The starting design was a nanobody (VHH) of 123 residues, modelled against the helical surface of a DNA-binding helix-turn-helix protein from Phascolarctobacterium. Structures and effects on binding alike were computed, not measured. Each chain is numbered sequentially, without an antibody numbering scheme.

Target sequence: MFAEKYRSIGLNILYYRRLKGLSQEALSIKAGLTRSYISKIERGAARCGLEVFFLIAQALEVDPAELISDLPPGTESAQK

Starting nanobody sequence: QVQLQESGGGLVQPGGSLRLSCAASGDFDSINIVGWYRQAPGHQRELVAVKNSGRYGGYTESVKGRFTISRDNARKMVYLQMNSLKPEDTAVYYCNAPSVDEYSPSDEVIDYWGQGTQVTVSS

Structure prediction before any mutation:
């Protein structure tokens, strides 16, 4: 049972997509997926498999570890 | 549903600082992604900063090192601390929160926006 993990992954995808300036449509095209599927993944309504996960990470040009990463509650923002 | 209202804009000299505030009402606890965008005259609205509640803030290149996004869950507030302001930072600043409700019947991520607050940097 990993509902919280998939919701966290979806939020990380949304975060990096916006940071990279991509629409859901643009990301879906880069990843070879549908916009609807990207939307469901970001909202936690769909649980993607490993291949889709790595396609998304590749399309975002981010380390896949960043999409799995959980930060402790209350972490203040810091610029890297 | 969430409603957002910005404040803290104004006129400031180059090199000055402002702290923008965004008051949220409604179901703020359901919001995990918050952000600030800005729109200058003749330009498209652009991302300034974005924050996942459990992560560091992310920033557009032109503001890195000068701006800091933060969130206060107890007060239902999102902030943008803006330091070392430049004339190029002059814009209307908007607070933003996407809806990520998995139970939505729509496939769309719906954004909530504030009405904007003007920041003007000039001597």

The binder's CDR1 lay against target Leu11 and Leu14. Its CDR2 covered target Tyr15 and Leu19 and made polar contacts with Asn12, Tyr16, Glu66 and Ser69, while acidic residues in CDR3 paired with target Arg7, Arg18 and Arg43. Below, mutated residues are always the binder's, and their contact partners the target's.

The first mutant combined Arg55 to Asn with Gly57 to Phe in CDR2. Arg55 had formed a salt bridge with Glu66 and hydrogen bonds to Tyr16 and the Ser69 backbone; Gly57 had grazed Tyr15. The mutant was predicted to be a much weaker binder than the starting design, and no reliable pose emerged. Asparagine lacks arginine's reach and charge, although the added phenyl ring may also have contributed.

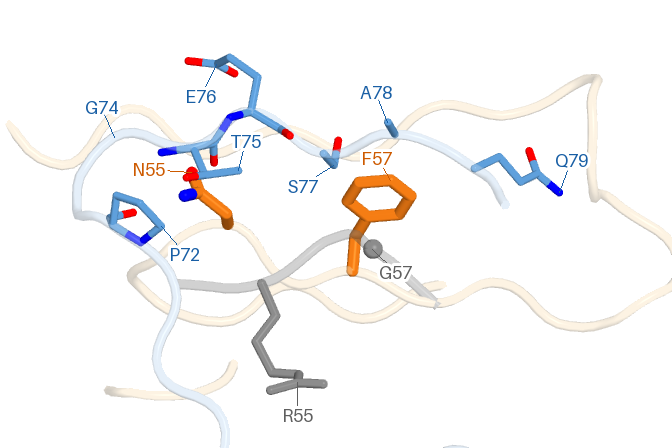
Arg55 to Asn and Gly57 to Phe, overlaid on the earlier pose near target Pro72 and Gly74 to Gln79, with old side chains gray, new ones orange and target residues blue. In every panel, a dashed line is a polar contact in that particular model; the text counts only contacts that most of the models share.

In CDR3, Glu102 was changed to Ala and Val109 to Ile. Glu102 had paired with Arg7 and contacted Ala45, whereas Val109 had only skirted Arg18, Gln24, Ser39 and Glu42. The computed result was a large improvement, and both mutations were carried forward. Ala102 kept the Ala45 contact and made a backbone-to-backbone hydrogen bond with Arg43, while Ile109 packed against Leu14 and Arg43. Closer nonpolar packing and the backbone bond together probably outweighed the lost salt bridge.

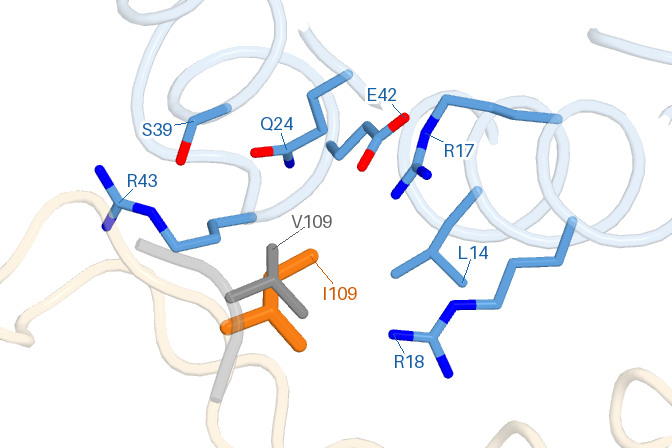
Val109 to Ile, among target Leu14, Arg18, Glu42 and Arg43.

Asn52 to Pro (CDR2) was paired with Asp107 to Gly (CDR3). Asn52 had bonded to Asn12 and rested on Tyr15; Asp107 had formed salt bridges with Arg35 and Arg43 and hydrogen bonds with Ser36 and Ser39. The model suggested that the pair greatly hindered recognition. Pro52 lay against Leu11 and Tyr15, Gly107 made only glancing contacts, and the pose shifted, separating binder Arg55 from target Glu66. Proline's rigid backbone may have distorted CDR2.

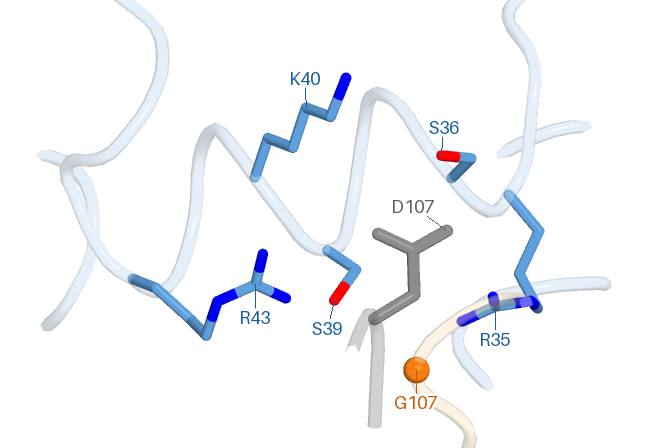
Asp107 to Gly, near target Arg35, Ser36, Ser39 and Arg43.

The next mutant carried Ile33 to Asp (CDR1), Asn52 to Trp and Ile109 to Val. Ile33 had contacted Leu11, Leu14 and Tyr15, Asn52 had met Asn12 and Tyr15, and Ile109 had met Leu14 and Arg43. It was predicted to perform far worse than the best design so far, and could not be placed with confidence. A charge on this nonpolar patch was plausibly costly, as were tryptophan's bulk and valine's shorter reach.

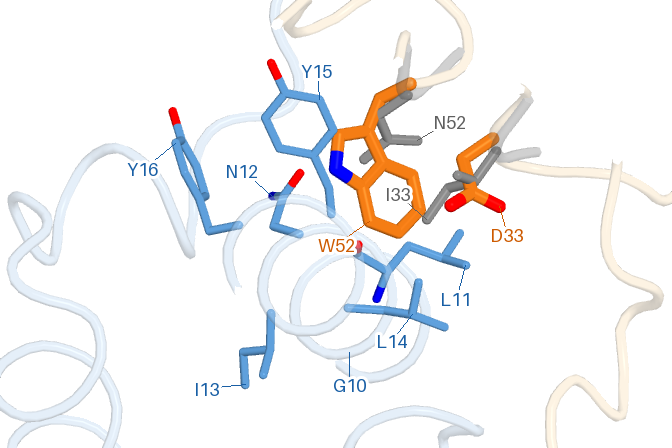
Asn52 to Trp and Ile33 to Asp, overlaid on the earlier pose beside target Leu11, Asn12, Leu14 and Tyr15.

Gly57 to Asn, Tyr59 to Val and Ile109 to Tyr were then introduced together. The two CDR2 residues had brushed Tyr15 and Leu19, respectively, and Ile109 had lain against Leu14 and Arg43. This variant was the weaker predicted binder. Asn57 made a backbone hydrogen bond to Tyr15, Val59 remained marginal, and Tyr109 exchanged Arg43 for Gln24. The pose moved and binder Arg55 lost its salt bridge, perhaps because the ring at 109 needed more room.

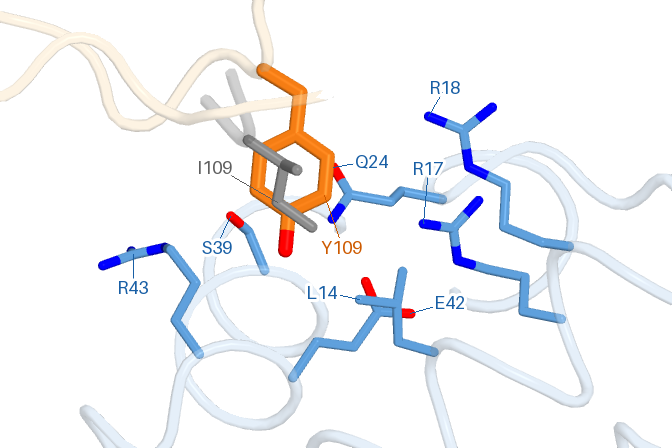
Ile109 to Tyr, among target Leu14, Arg18, Gln24 and Arg43.

Tyr56 to Asn (CDR2) was combined with Asp111 to Tyr (CDR3). Tyr56 had rested on Glu76, and Asp111 had formed a salt bridge with Arg18. The prediction was a major setback, with no dependable model of the complex. Tyrosine cannot balance the charge of Arg18, a likely cost, though the ring lost at 56 could also have mattered.

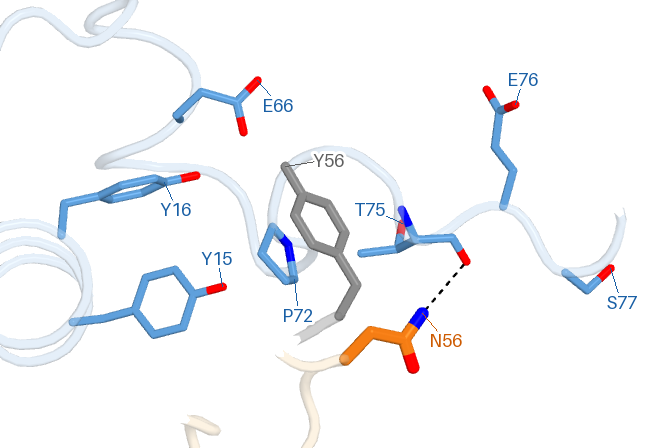
Tyr56 to Asn, near target Tyr15, Pro72 and Glu76.

Another mutant joined Pro98 to Ala with Asp107 to Gly, both in CDR3. Pro98 had contacted Arg18, and Asp107 had engaged Arg35, Ser36, Ser39 and Arg43. The model indicated enhanced recognition, and both mutations were kept. Ala98 scarcely reached Arg18, and Gly107 retained only a backbone bond to Ser39. In CDR2, however, Gly54 gained a backbone-to-backbone bond with target Leu71, Tyr56 met the same leucine and Arg55 settled against Tyr15, although Asn52 lost its bond to target Asn12. A more flexible CDR3 may have let CDR2 seat better. The earlier setback with Gly107 thus pointed toward Pro52.

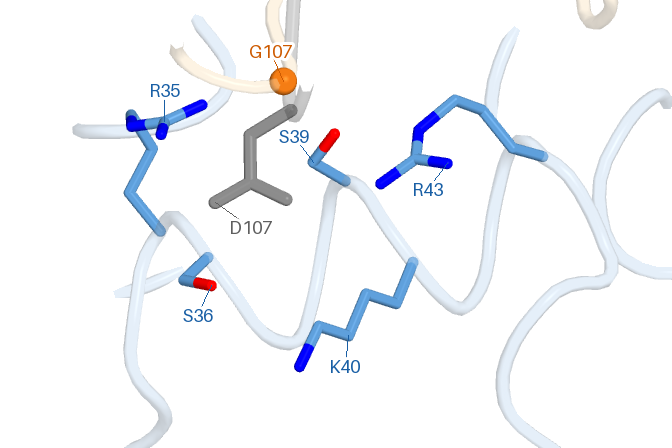
Asp107 to Gly, beside target Arg35, Ser39 and Arg43.

Ser53 to Arg, Arg55 to Phe and Gly107 to His followed. Ser53 had grazed Glu76, Arg55 had engaged Asn12, Tyr15, Glu66 and Ser69, and Gly107 had bonded to Ser39. In the prediction, this form fared far worse than the best design so far. Arg53 and Phe55 made only faint contacts with Pro72 and Leu71, and His107 formed a backbone bond to Arg43. Phenylalanine could replace none of arginine's polar bonds, which seemed the likeliest cause.

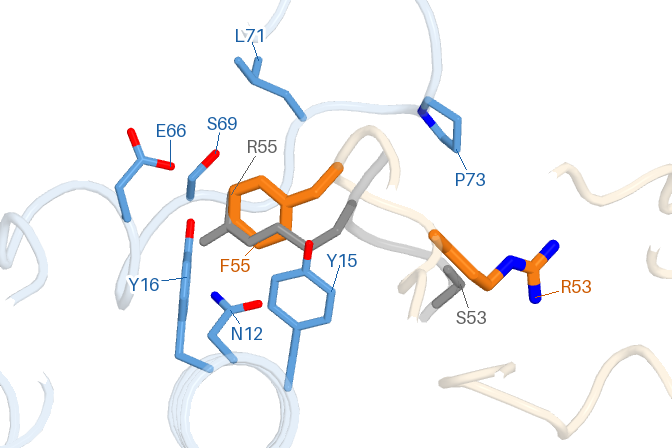
Arg55 to Phe and Ser53 to Arg, near target Tyr15, Glu66, Ser69 and Leu71.

Ile33 to Leu was tested with Asn52 to Pro. Ile33 had touched Leu14 and Tyr15, and Asn52 only Tyr15. The mutant was expected to bind more weakly than the best design so far. Leu33 added Arg18 and Pro52 added Leu11, but binder Gly54 lost its bond to target Leu71, and Arg55 came away from target Tyr15. This again suggested that proline disturbed the loop.

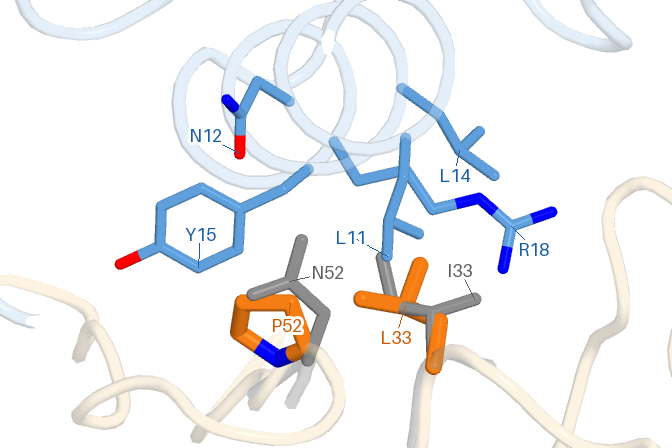
Ile33 to Leu and Asn52 to Pro, beside target Leu11, Leu14, Tyr15 and Arg18.

One CDR2 mutant combined Val50 to Pro, Asn52 to Arg and Tyr56 to Phe. Val50 had covered Tyr15 and Leu19, Asn52 had touched Tyr15, and Tyr56 had contacted Leu71, Gln79 and Lys80 and made a backbone bond to Tyr15. The computed outcome was a large setback. Pro50 kept both contacts, and Arg52 bonded to Ser8 and Asn12, but Phe56 merely grazed Tyr15. The new bonds apparently did not offset the loop's lost contacts with target Ser69 and Leu71.

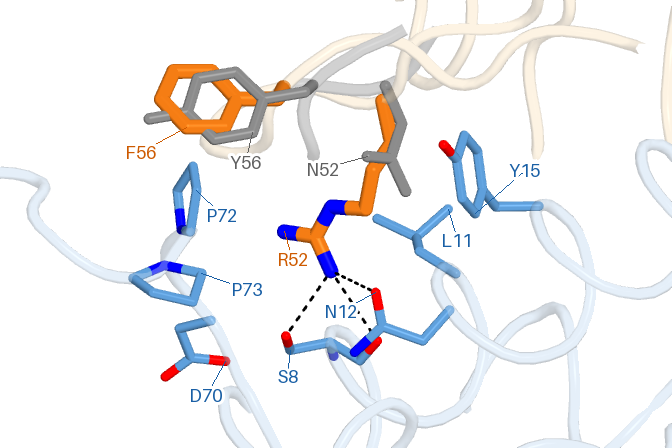
Tyr56 to Phe and Asn52 to Arg, near target Ser8, Asn12, Tyr15 and Pro72.

Ser53 was next changed to Asp, and Tyr103 in CDR3 to Glu. Ser53 had lightly touched Glu76, and Tyr103 had leaned on Arg43. The model suggested no appreciable effect on recognition, and neither mutation was kept. Asp53 remained marginal and Glu103 found no stable partner, implying that both positions were peripheral.

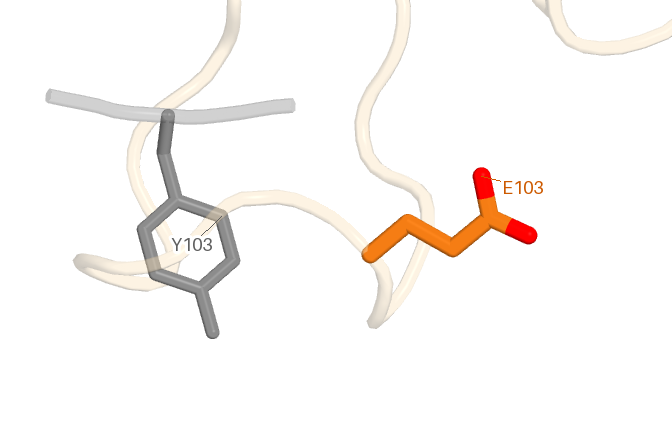
Tyr103 to Glu, with the old binder overlaid on the new pose and no target residue near enough to draw.

Tyr103 to Glu was also combined with Ile33 to Leu, replacing residues that had contacted Arg43 and the Leu14–Tyr15 patch, respectively. This form was predicted to perform worse than the best design so far. Leu33 kept the same partners and Glu103 had none, but CDR2 lost contacts with target Tyr15 and Leu71. Since Glu103 had been tolerated alongside Asp53, leucine's different branching may have unsettled CDR2 in this background.

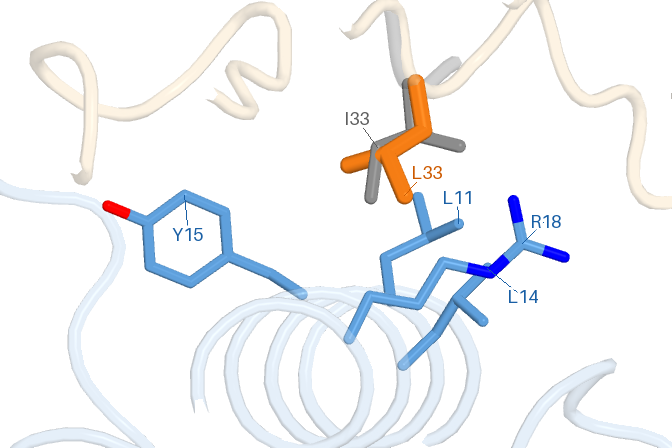
Ile33 to Leu, among target Leu11, Leu14, Tyr15 and Arg18.

Lys51 to Tyr and Tyr59 to Gly were made in CDR2. Lys51 had lain against Glu76 and bonded to its backbone, while Tyr59 had brushed Leu19. The variant was modelled as the weaker binder. Tyr51 and Gly59 only grazed Tyr15 and Leu19, and binder Gly54 and Tyr56 lost target Leu71 and Gln79, respectively. The hold on the target's C-terminal loop had probably loosened.

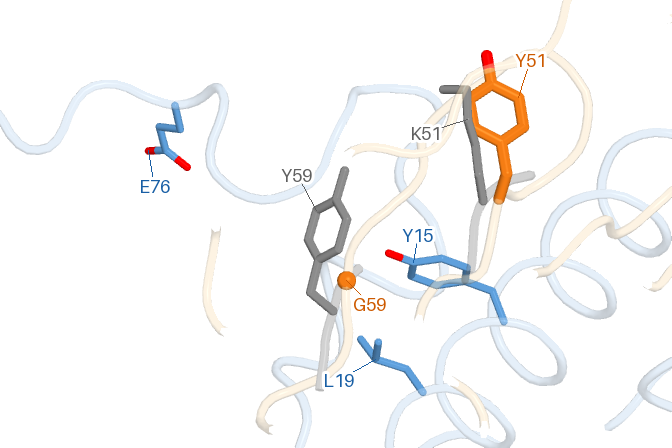
Lys51 to Tyr and Tyr59 to Gly, near target Tyr15, Leu19 and Glu76.

Gly58 to Arg (CDR2) was combined with Ser106 to Tyr and Gly107 to Arg (CDR3). The original residues had made backbone hydrogen bonds to Tyr15, Arg35 and Ser39, respectively. The predicted effect was a severe setback. The binder adopted a different pose, with Arg58 contacting Leu11, Asn12, Tyr15 and Tyr16, and both CDR3 residues bonding to Arg35 through their backbones. The original arrangement may have had no room for such large side chains.

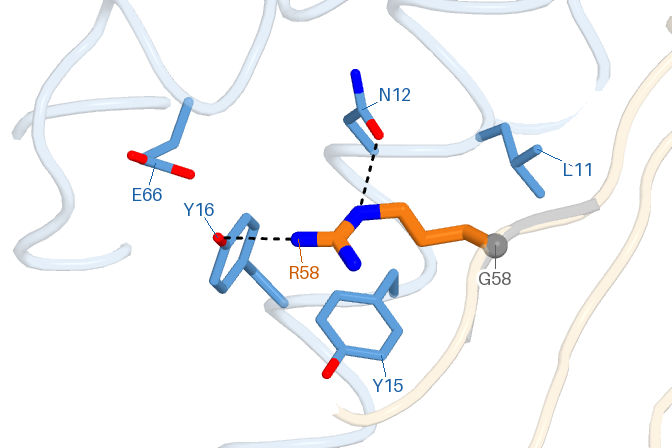
Gly58 to Arg, with the old binder overlaid on the new pose, near target Leu11, Asn12, Tyr15 and Tyr16.

Tyr103 to Phe and Ser106 to Pro altered residues that had contacted Arg43 and made a backbone bond to Arg35, respectively. The model indicated strongly impaired recognition. Neither new residue held a lasting contact, and although CDR3 gained contacts with target Ser39, Glu42 and Arg43, CDR2 lost contacts with Ser69 and Leu71. Proline may have reshaped CDR3, but the local contacts did not explain so large a loss.

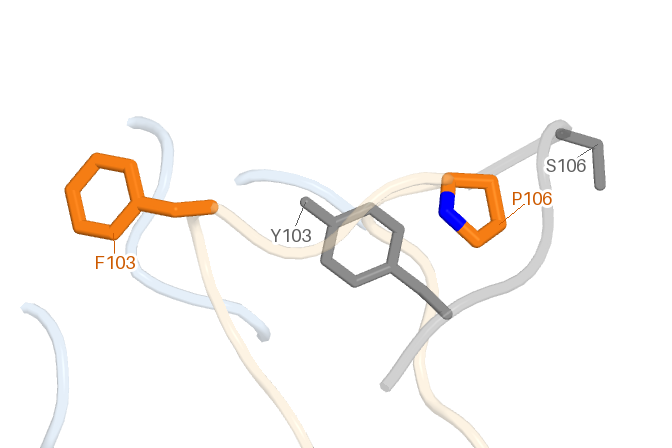
Tyr103 to Phe and Ser106 to Pro, with the old binder overlaid on the new pose and no target residue within drawing range.

Ser53 to Asn, Gly58 to Ala and Asp111 to Ala were introduced together. Ser53 had skimmed Glu76, Gly58 had bonded to Tyr15, and Asp111 had paired with Arg18. This form was computed to perform far below the best design so far, and its placement was uncertain. Removal of the salt bridge and crowding at 58 were both plausible causes.

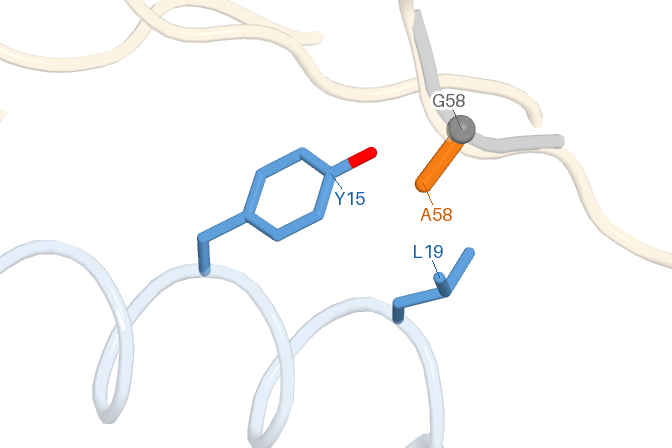
Gly58 to Ala, overlaid on the earlier pose beside target Tyr15 and Leu19.

Ile33 to Leu was then combined with Asn52 to His and Ser104 to Asp (CDR3). Ile33 had touched Leu14 and Tyr15, Asn52 had touched Tyr15, and Ser104 had lacked a regular partner. The mutant was the stronger predicted binder, and all three mutations were carried forward. Leu33 extended to Arg18, His52 lay against Leu11 and Tyr15 while bonding to Asn12, and Asp104 stayed free. Histidine's compact polar ring seemed suited to this mixed surface, and Leu33 had not helped in earlier combinations, but no mutant isolated the source of the gain.

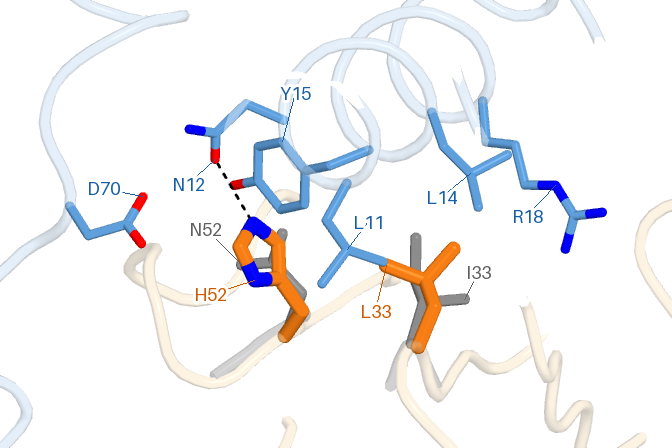
Asn52 to His and Ile33 to Leu, among target Leu11, Asn12, Leu14, Tyr15 and Arg18.

Gly58 to Lys was paired with Asp101 to Gly (CDR3). Gly58 had made its backbone bond to Tyr15, and Asp101 a salt bridge with Arg7. The computed outcome was a large setback. Lys58 kept the bond and lay across Tyr15, Tyr16 and Leu19, whereas Gly101 had no steady partner. Binder Val50, Lys51 and Gly54 each lost a contact, suggesting that lysine displaced its neighbours, possibly compounded by the missing salt bridge.

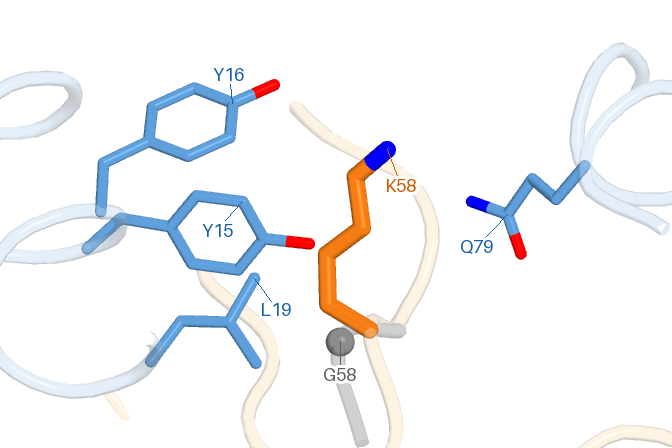
Gly58 to Lys, beside target Tyr15, Tyr16 and Leu19.

The best design overall carried Ile33 to Leu, Asn52 to His, Pro98 to Ala, Glu102 to Ala, Ser104 to Asp, Asp107 to Gly and Val109 to Ile. It was predicted to bind far better than the starting design, with a confidently modelled interface.

Final sequence: QVQLQESGGGLVQPGGSLRLSCAASGDFDSINLVGWYRQAPGHQRELVAVKHSGRYGGYTESVKGRFTISRDNARKMVYLQMNSLKPEDTAVYYCNAASVDAYDPSGEIIDYWGQGTQVTVSS

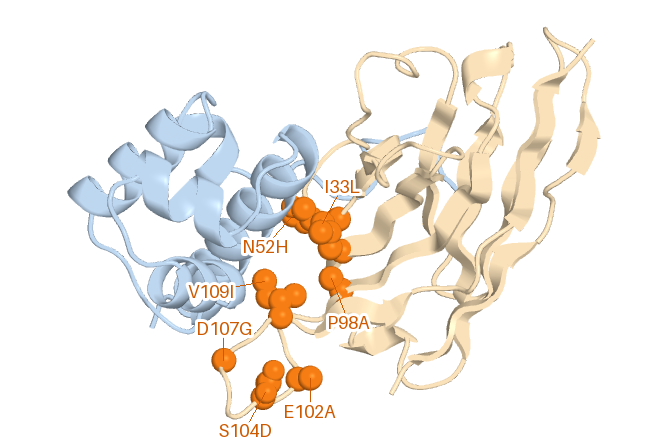
The whole final complex, with the target pale blue, the binder pale orange and side chains differing from the start as orange spheres.

Taken together, the predictions favored nonpolar coverage of target Leu11, Leu14, Tyr15 and Leu19, supplied by aliphatic side chains at binder positions 33, 47, 50, 100 and 109, with a compact polar ring at 52 reaching target Asn12. Around this patch they favored complementary charges: binder Arg55 against target Glu66, and binder Asp101, Glu108 and Asp111 against target Arg7, Arg35 and Arg18. The salt bridges from binder positions 102 and 107 were dispensable, and small residues there accompanied predicted gains. Binder Gly54 and Tyr56 held target Leu71, and the Gly54 backbone bond was lost in many of the weaker predicted binders. Because mutations were always combined, individual effects remained inferences, but the predictions disfavored replacing binder Arg55, Gly58 or Asp111, placing proline at 50, 52 or 106, putting a charge at 33, and adding bulk at 107.